# Reading an antibody interface on a Rhodococcus serine protease

The target is a serine protease from Rhodococcus opacus, and the sequence used here may be just one domain of it. Its binding site combines short strands with neighbouring loops and helices.

Target sequence: MGLAVPINSTTRQIIAALVSAGRVRRAWLGIAGMQVPLPPKLQGRIGSKTGLQVAGVSPGSPAAEAGLRRGDIMVELDGKPIVTTTAVQRLMVEDAIDRQIEITVWRNGALVDVFARPRELAA

The binder is an antibody Fv, which starts as: VH: EVQLVQSGAEVKKPGASVKVSCKASGYSITRYGMHWVRQAPGQGLEWIGGILLLFDTTYYRRKFQGRVTMTADTSTSTVYMELSSLRSEDTAVYYCARMPHDDYSLKFYFDYWGQGTLVTVSS VL: DVQVTQSPSSLSASVGDRVTITCRSSQSLLDSDGDNSLSWYLHKPGKAPQLLIYDVSSRASGVPDRFSGSGSGTDFTLTISSLQPEDFATYYCLQQYYFTATFGQGTKVEIK

The structures are modelled, so every effect on binding is a prediction, not a measurement. Numbering runs sequentially along each chain, without an antibody numbering scheme. Each candidate is made from, and compared with, the template, meaning the best design so far.

At the outset, heavy-chain loop CDR-H2 lies against target A55 to S58, while CDR-H3 reaches between the target's I31 strand and V88 helix. The light chain covers target M34 to P37 and touches T85.

## The heavy-chain loops

Candidate 1 carries heavy-chain L54G in CDR-H2, and predicted binding is improved. Both residues hydrogen-bond to target S58 through their backbone, so that contact needs no side chain. Heavy-chain L106 gains a backbone bond with target G33 and light-chain D33 a bond to target T86, while heavy-chain T57 loses its bond to target R70. Glycine's flexibility may let the loops settle differently. L54G enters the template.

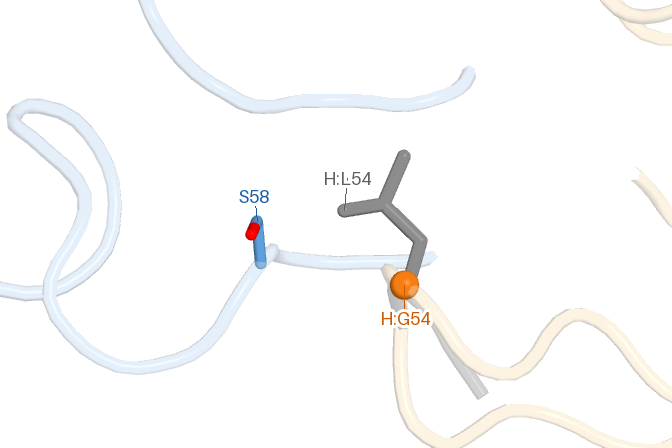
Heavy-chain L54G beside target S58, with the old side chain in gray, the new in orange and target residues in blue. These views use one predicted model apiece and draw its polar contacts as dashes; the text goes by what most predictions agree on, which may be fewer bonds.

Candidate 2, heavy-chain Y104T in CDR-H3, is predicted to bind worse. Tyrosine lies against target L29, I31, T85, V88, Q89 and M92 and bonds to the backbone of A27 and L29. Threonine keeps the backbone bond with target G33 and adds a bond to Q89, but is probably too small for this largely hydrophobic pocket. The template keeps tyrosine.

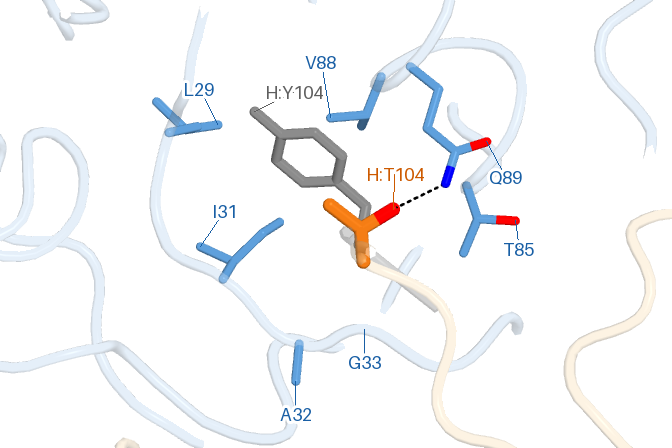
Heavy-chain Y104T among target L29, I31, G33, V88 and Q89.

Candidate 3 pairs heavy-chain D103E with Y104F, and predicted binding is stronger. Aspartate touches only target L121. Glutamate, one carbon longer, rests against target W28, L29 and I31, hydrogen-bonds to the backbone of L29, G30 and I31, and pairs its own backbone with G33. Phenylalanine gives up tyrosine's hydrogen bonds and nestles among target L29, I31, L52, V88 and M92.

A carboxylate suits backbone NH groups and a plain ring suits nonpolar neighbours, so the two plausibly divide the work, though neither can be credited alone. Both are carried forward.

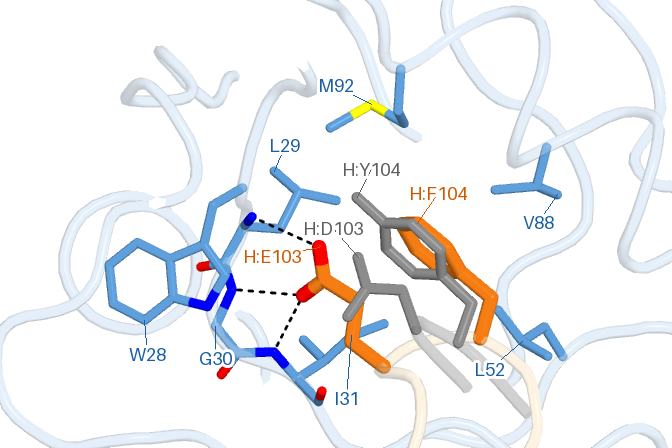
Heavy-chain D103E and Y104F with target W28 to I31, L52, V88 and M92.

Candidate 4 makes heavy-chain L53P in CDR-H2 and leaves predicted binding essentially unchanged. Neither residue holds a steady contact with the target. The salt bridge from heavy-chain D102 to target R26 disappears at no evident cost. The template stays as it is.

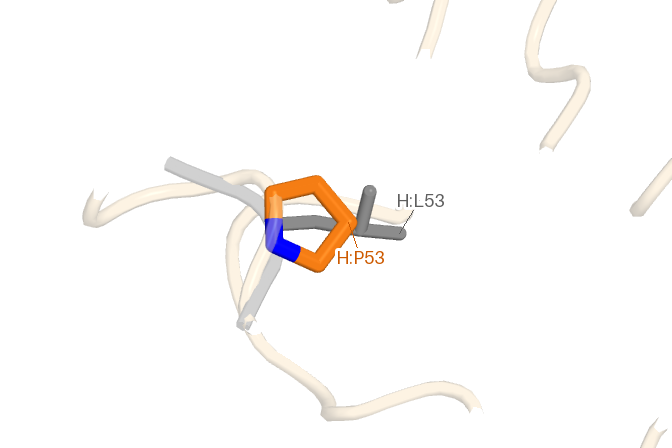
Heavy-chain L53P, with no target residue near enough to draw.

Candidate 5 combines heavy-chain F55H and D56E, with little change in predicted binding. Histidine covers target I31, A32 and G56 to S58 as phenylalanine does, and its polar ring adds a hydrogen bond to the I31 backbone. Aspartate 56 has no stable partner, and glutamate only grazes target P59. The pair is not adopted.

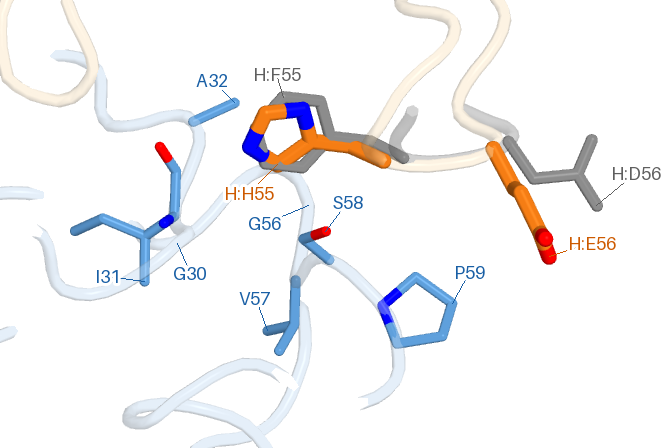
Heavy-chain F55H and D56E near target G30 to A32 and G56 to P59.

## CDR-L1, CDR-H2 and the surrounding contacts

With candidate 6, light-chain D35N in CDR-L1, predicted binding is about the same. Aspartate touches target S9 and forms a salt bridge with R12, and neutral asparagine keeps neither contact. This charge pair therefore seems dispensable, though the template retains it.

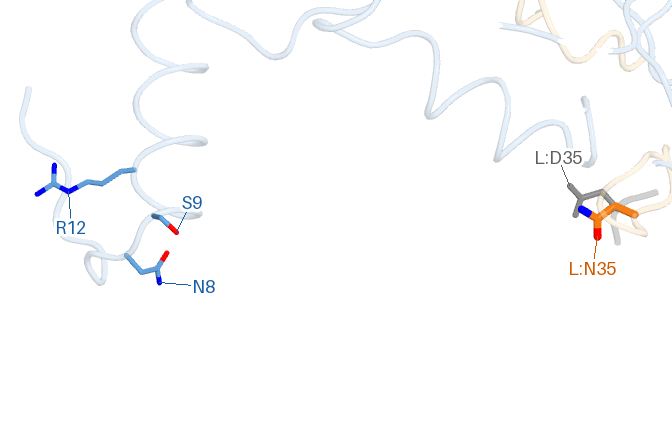
Light-chain D35N beside target N8, S9 and R12.

Candidate 7 joins heavy-chain L53P and F55H and is predicted to bind better. Position 53 still makes no lasting contact, and histidine again adds its bond to the target I31 backbone while keeping most of the ring's packing. Neither mutation improves the prediction in its earlier setting. Proline may shape the loop in a way that suits histidine, but the contacts do not explain the gain. Both join the template.

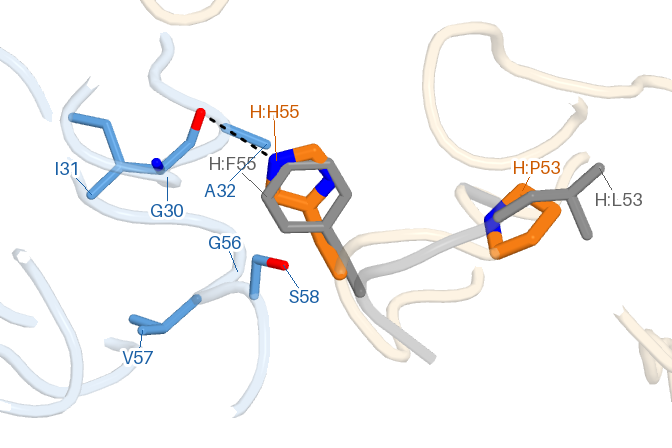
Heavy-chain L53P and F55H with target G30 to A32 and G56 to S58.

Candidate 8 introduces heavy-chain R31L and Y59T, and predicted binding holds level. In CDR-H1, leucine loses arginine's hydrogen bond to the target A122 backbone, suggesting that this bond matters little. In CDR-H2, position 59 has no steady contact with either side chain. Neither mutation is kept.

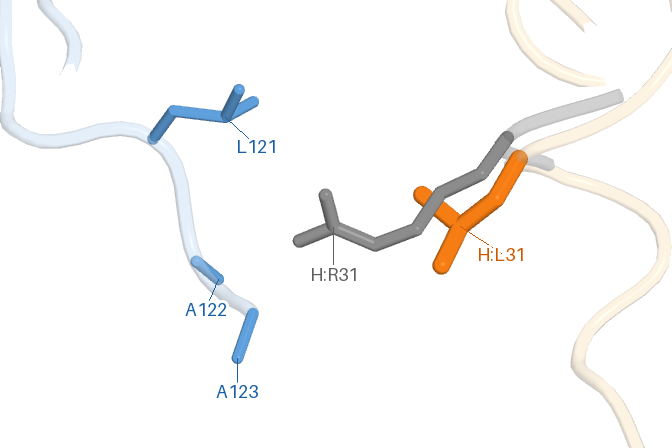
Heavy-chain R31L near target L121, A122 and A123.

Candidate 9, light-chain D33E, is expected neither to help nor to hurt. Aspartate forms a salt bridge with target R12, rests on T84 and T85, and hydrogen-bonds to T85. The longer glutamate stays against target T84 but bonds to T86 instead. This patch seems to accept more than one polar arrangement, and the template stands.

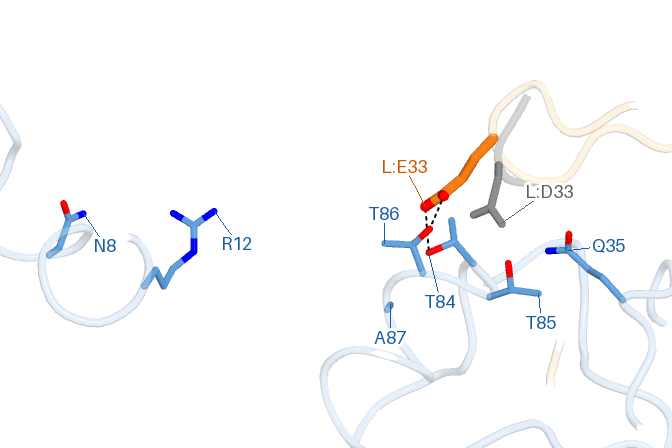
Light-chain D33E with target R12 and T84 to T86.

Candidate 10 couples heavy-chain D102S with light-chain Y98G, and predicted binding is roughly unchanged. Serine drops a hydrogen bond to target Q89. In CDR-L3, glycine merely brushes target M34, where tyrosine covers M34, V36 and P37. New bonds from heavy-chain T57 and T58 to target R70 may offset these losses. The template is retained.

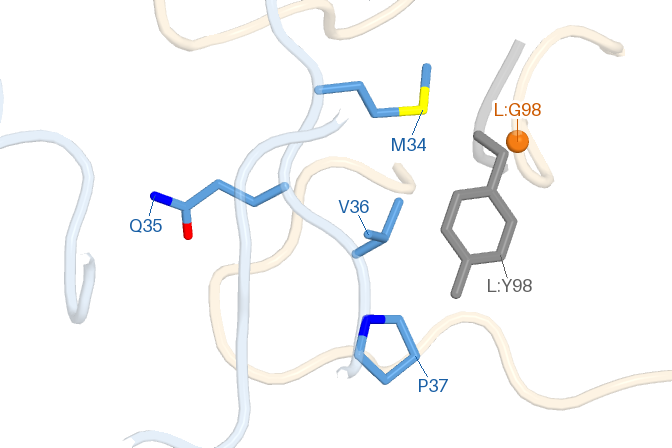
Light-chain Y98G beside target M34 to P37.

## CDR-H3 and its neighbours along the target strands

Candidate 11 carries heavy-chain E103K and S105F, and predicted binding is far weaker. Lysine touches only target W28 and loses all of glutamate's hydrogen bonds, as might be expected of a positive group facing backbone NH groups. Phenylalanine leans on target T85 and V88 but lacks serine's backbone bond with G33. Either mutation could contribute, and both are discarded.

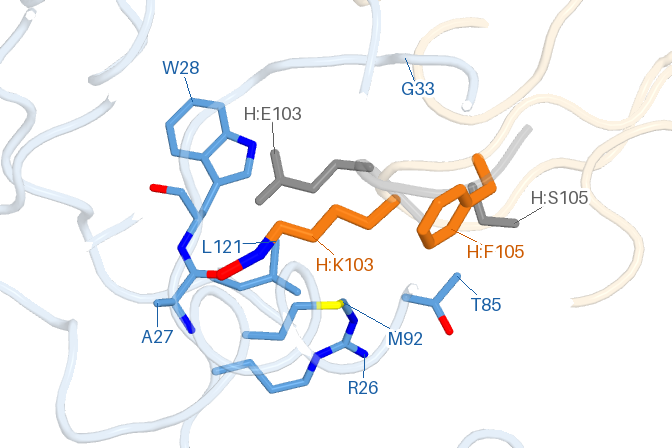
Heavy-chain E103K and S105F with target R26 to W28, G33 and T85.

Candidate 12, heavy-chain R31Y with T57D, is expected to hurt binding. Tyrosine trades the bond to target A122 for packing against W28, L121 and A122. Aspartate trades threonine's bond to the target A55 backbone for a salt bridge with R70. These look like fair exchanges, but heavy-chain H55 loses its bond to target I31 and its contact with G56, which may outweigh them. The template is unaltered.

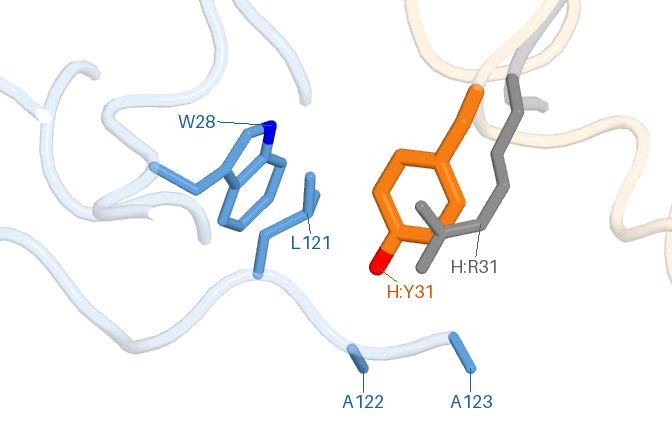
Heavy-chain R31Y near target W28 and L121 to A123.

In candidate 13, heavy-chain T57N and S105G, predicted binding is greatly reduced. Asparagine preserves the bond to target A55 and adds contact with R70, while glycine preserves the backbone bond with target G33. The contacts thus leave the drop unexplained. Glycine might loosen CDR-H3, but its effect is not isolated. The pair is set aside.

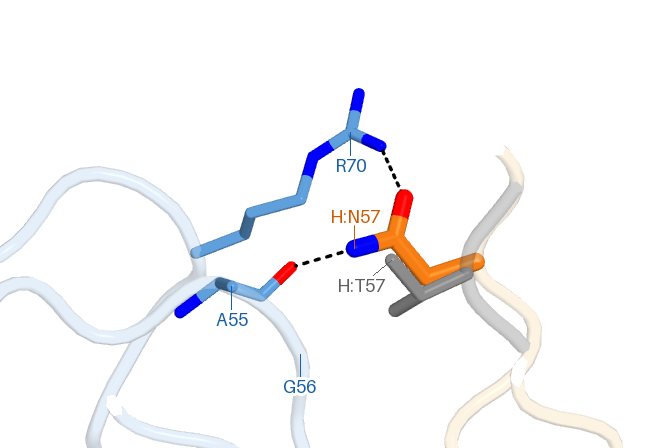
Heavy-chain T57N beside target A55, G56 and R70.

Candidate 14 brings heavy-chain S105E and L106R and is predicted to bind much worse. Glutamate gains a salt bridge with target R12, and arginine lies against target A32 and M34 and bonds to G33. However, neither keeps the backbone-to-backbone pairing with target G33 that serine and leucine make. The new contacts apparently cannot replace that strand-like arrangement, and the template stays.

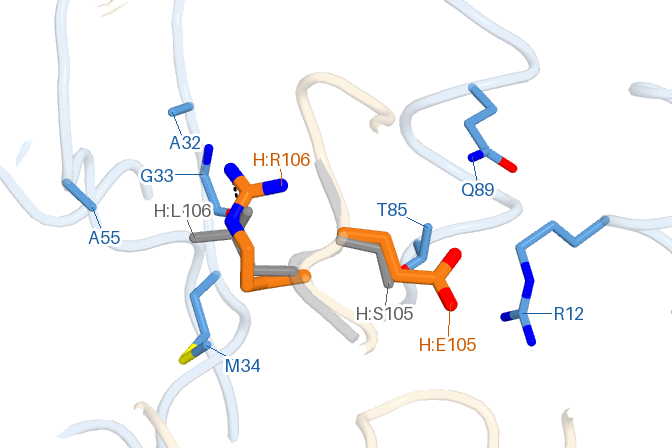
Heavy-chain S105E and L106R with target R12, A32 to M34 and T85.

For candidate 15, heavy-chain G54I with E103F, predicted binding falls sharply. The complex cannot be placed reliably, so the new contacts are unknown. Phenylalanine cannot reproduce glutamate's side-chain hydrogen bonds, and branched isoleucine may constrain the loop beside target S58, but both explanations are conjecture. Neither mutation goes forward.

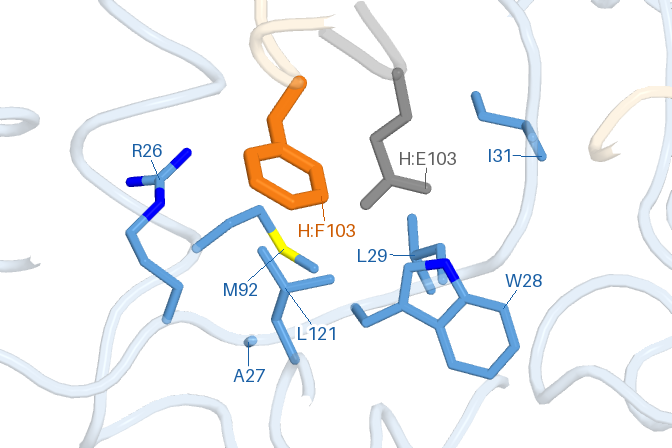
Heavy-chain E103F laid onto the template's pose, near target R26 to L29, I31 and L121.

Candidate 16 combines heavy-chain R31L and E103V, giving much weaker predicted binding. Leucine again loses the bond to target A122. Valine, short and nonpolar, scarcely reaches target I31 and makes none of glutamate's bonds, and the binder shifts. Since R31L is tolerated in candidate 8, E103V is the likelier cause. The template keeps both of its residues.

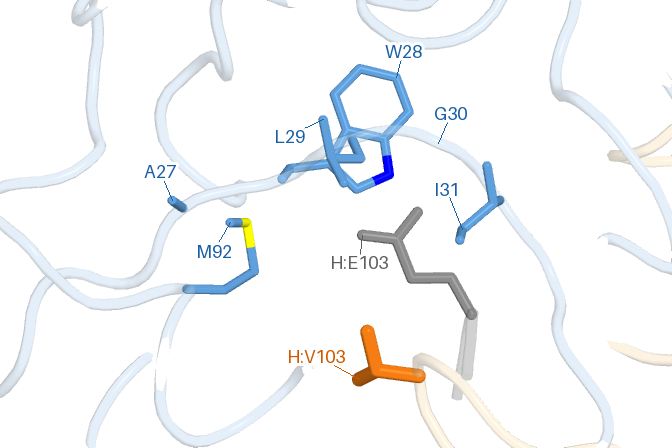
Heavy-chain E103V with target A27 to I31 and M92.

Candidate 17 makes heavy-chain E103N alone and is predicted to bind far worse. Asparagine bonds to the target A27 backbone and touches L121, abandoning the network at L29, G30 and I31. The binder shifts, and heavy-chain F104 loses contact with target L29. Polarity alone seems insufficient here, with glutamate's reach, probably aided by its charge, making the difference. The mutation is not kept.

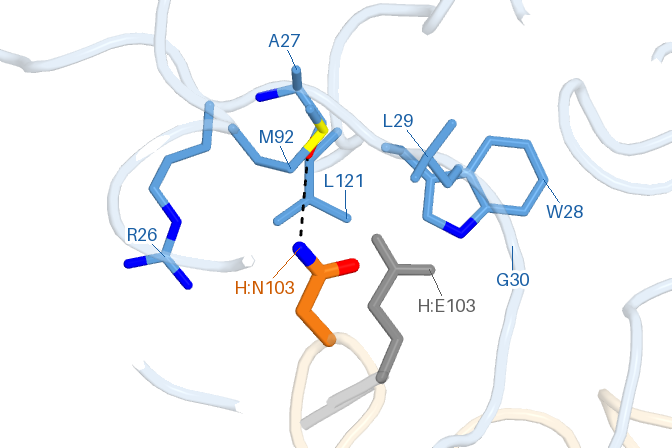
Heavy-chain E103N with target R26 to G30 and L121.

## The whole interface

The best design is candidate 7, which carries heavy-chain L53P, L54G, F55H, D103E and Y104F with the original light chain. It is predicted to bind far better than the start, and its interface is modelled with confidence.

Final sequence: VH: EVQLVQSGAEVKKPGASVKVSCKASGYSITRYGMHWVRQAPGQGLEWIGGILPGHDTTYYRRKFQGRVTMTADTSTSTVYMELSSLRSEDTAVYYCARMPHDEFSLKFYFDYWGQGTLVTVSS VL: DVQVTQSPSSLSASVGDRVTITCRSSQSLLDSDGDNSLSWYLHKPGKAPQLLIYDVSSRASGVPDRFSGSGSGTDFTLTISSLQPEDFATYYCLQQYYFTATFGQGTKVEIK

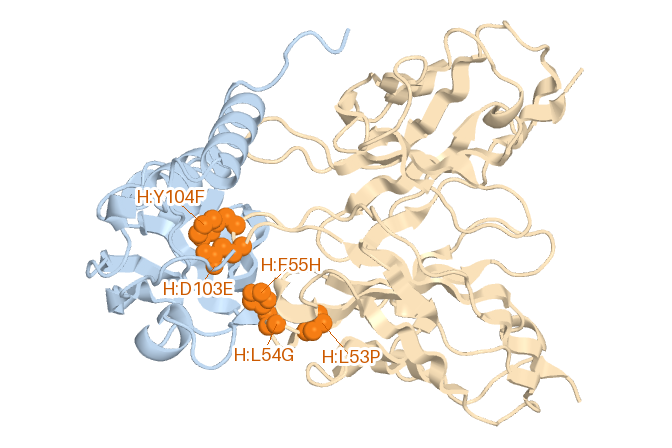
The final complex, with the target in pale blue, the binder in pale orange and side chains that differ from the start as orange spheres.

The predictions favor an interface centred on CDR-H3. Heavy-chain 103 calls for glutamate, reaching the backbone of target L29 to I31, and heavy-chain 104 for an aromatic ring in the adjoining hydrophobic pocket. Serine and leucine at heavy-chain 105 and 106 maintain the backbone pairing with target G33. In CDR-H2, the favored combination is glycine at 54 with proline at 53 and histidine at 55 together.

The light-chain positions tried appear more forgiving. The changes to avoid are shorter, nonpolar or positive side chains at heavy-chain 103 and a small one at 104. Replacing heavy-chain 57, 105 or 106 also looks risky, although that evidence comes only from paired mutations. Above all, the predictions favor keeping hydrogen bonds to this target's exposed backbone over trading them for salt bridges to its arginines.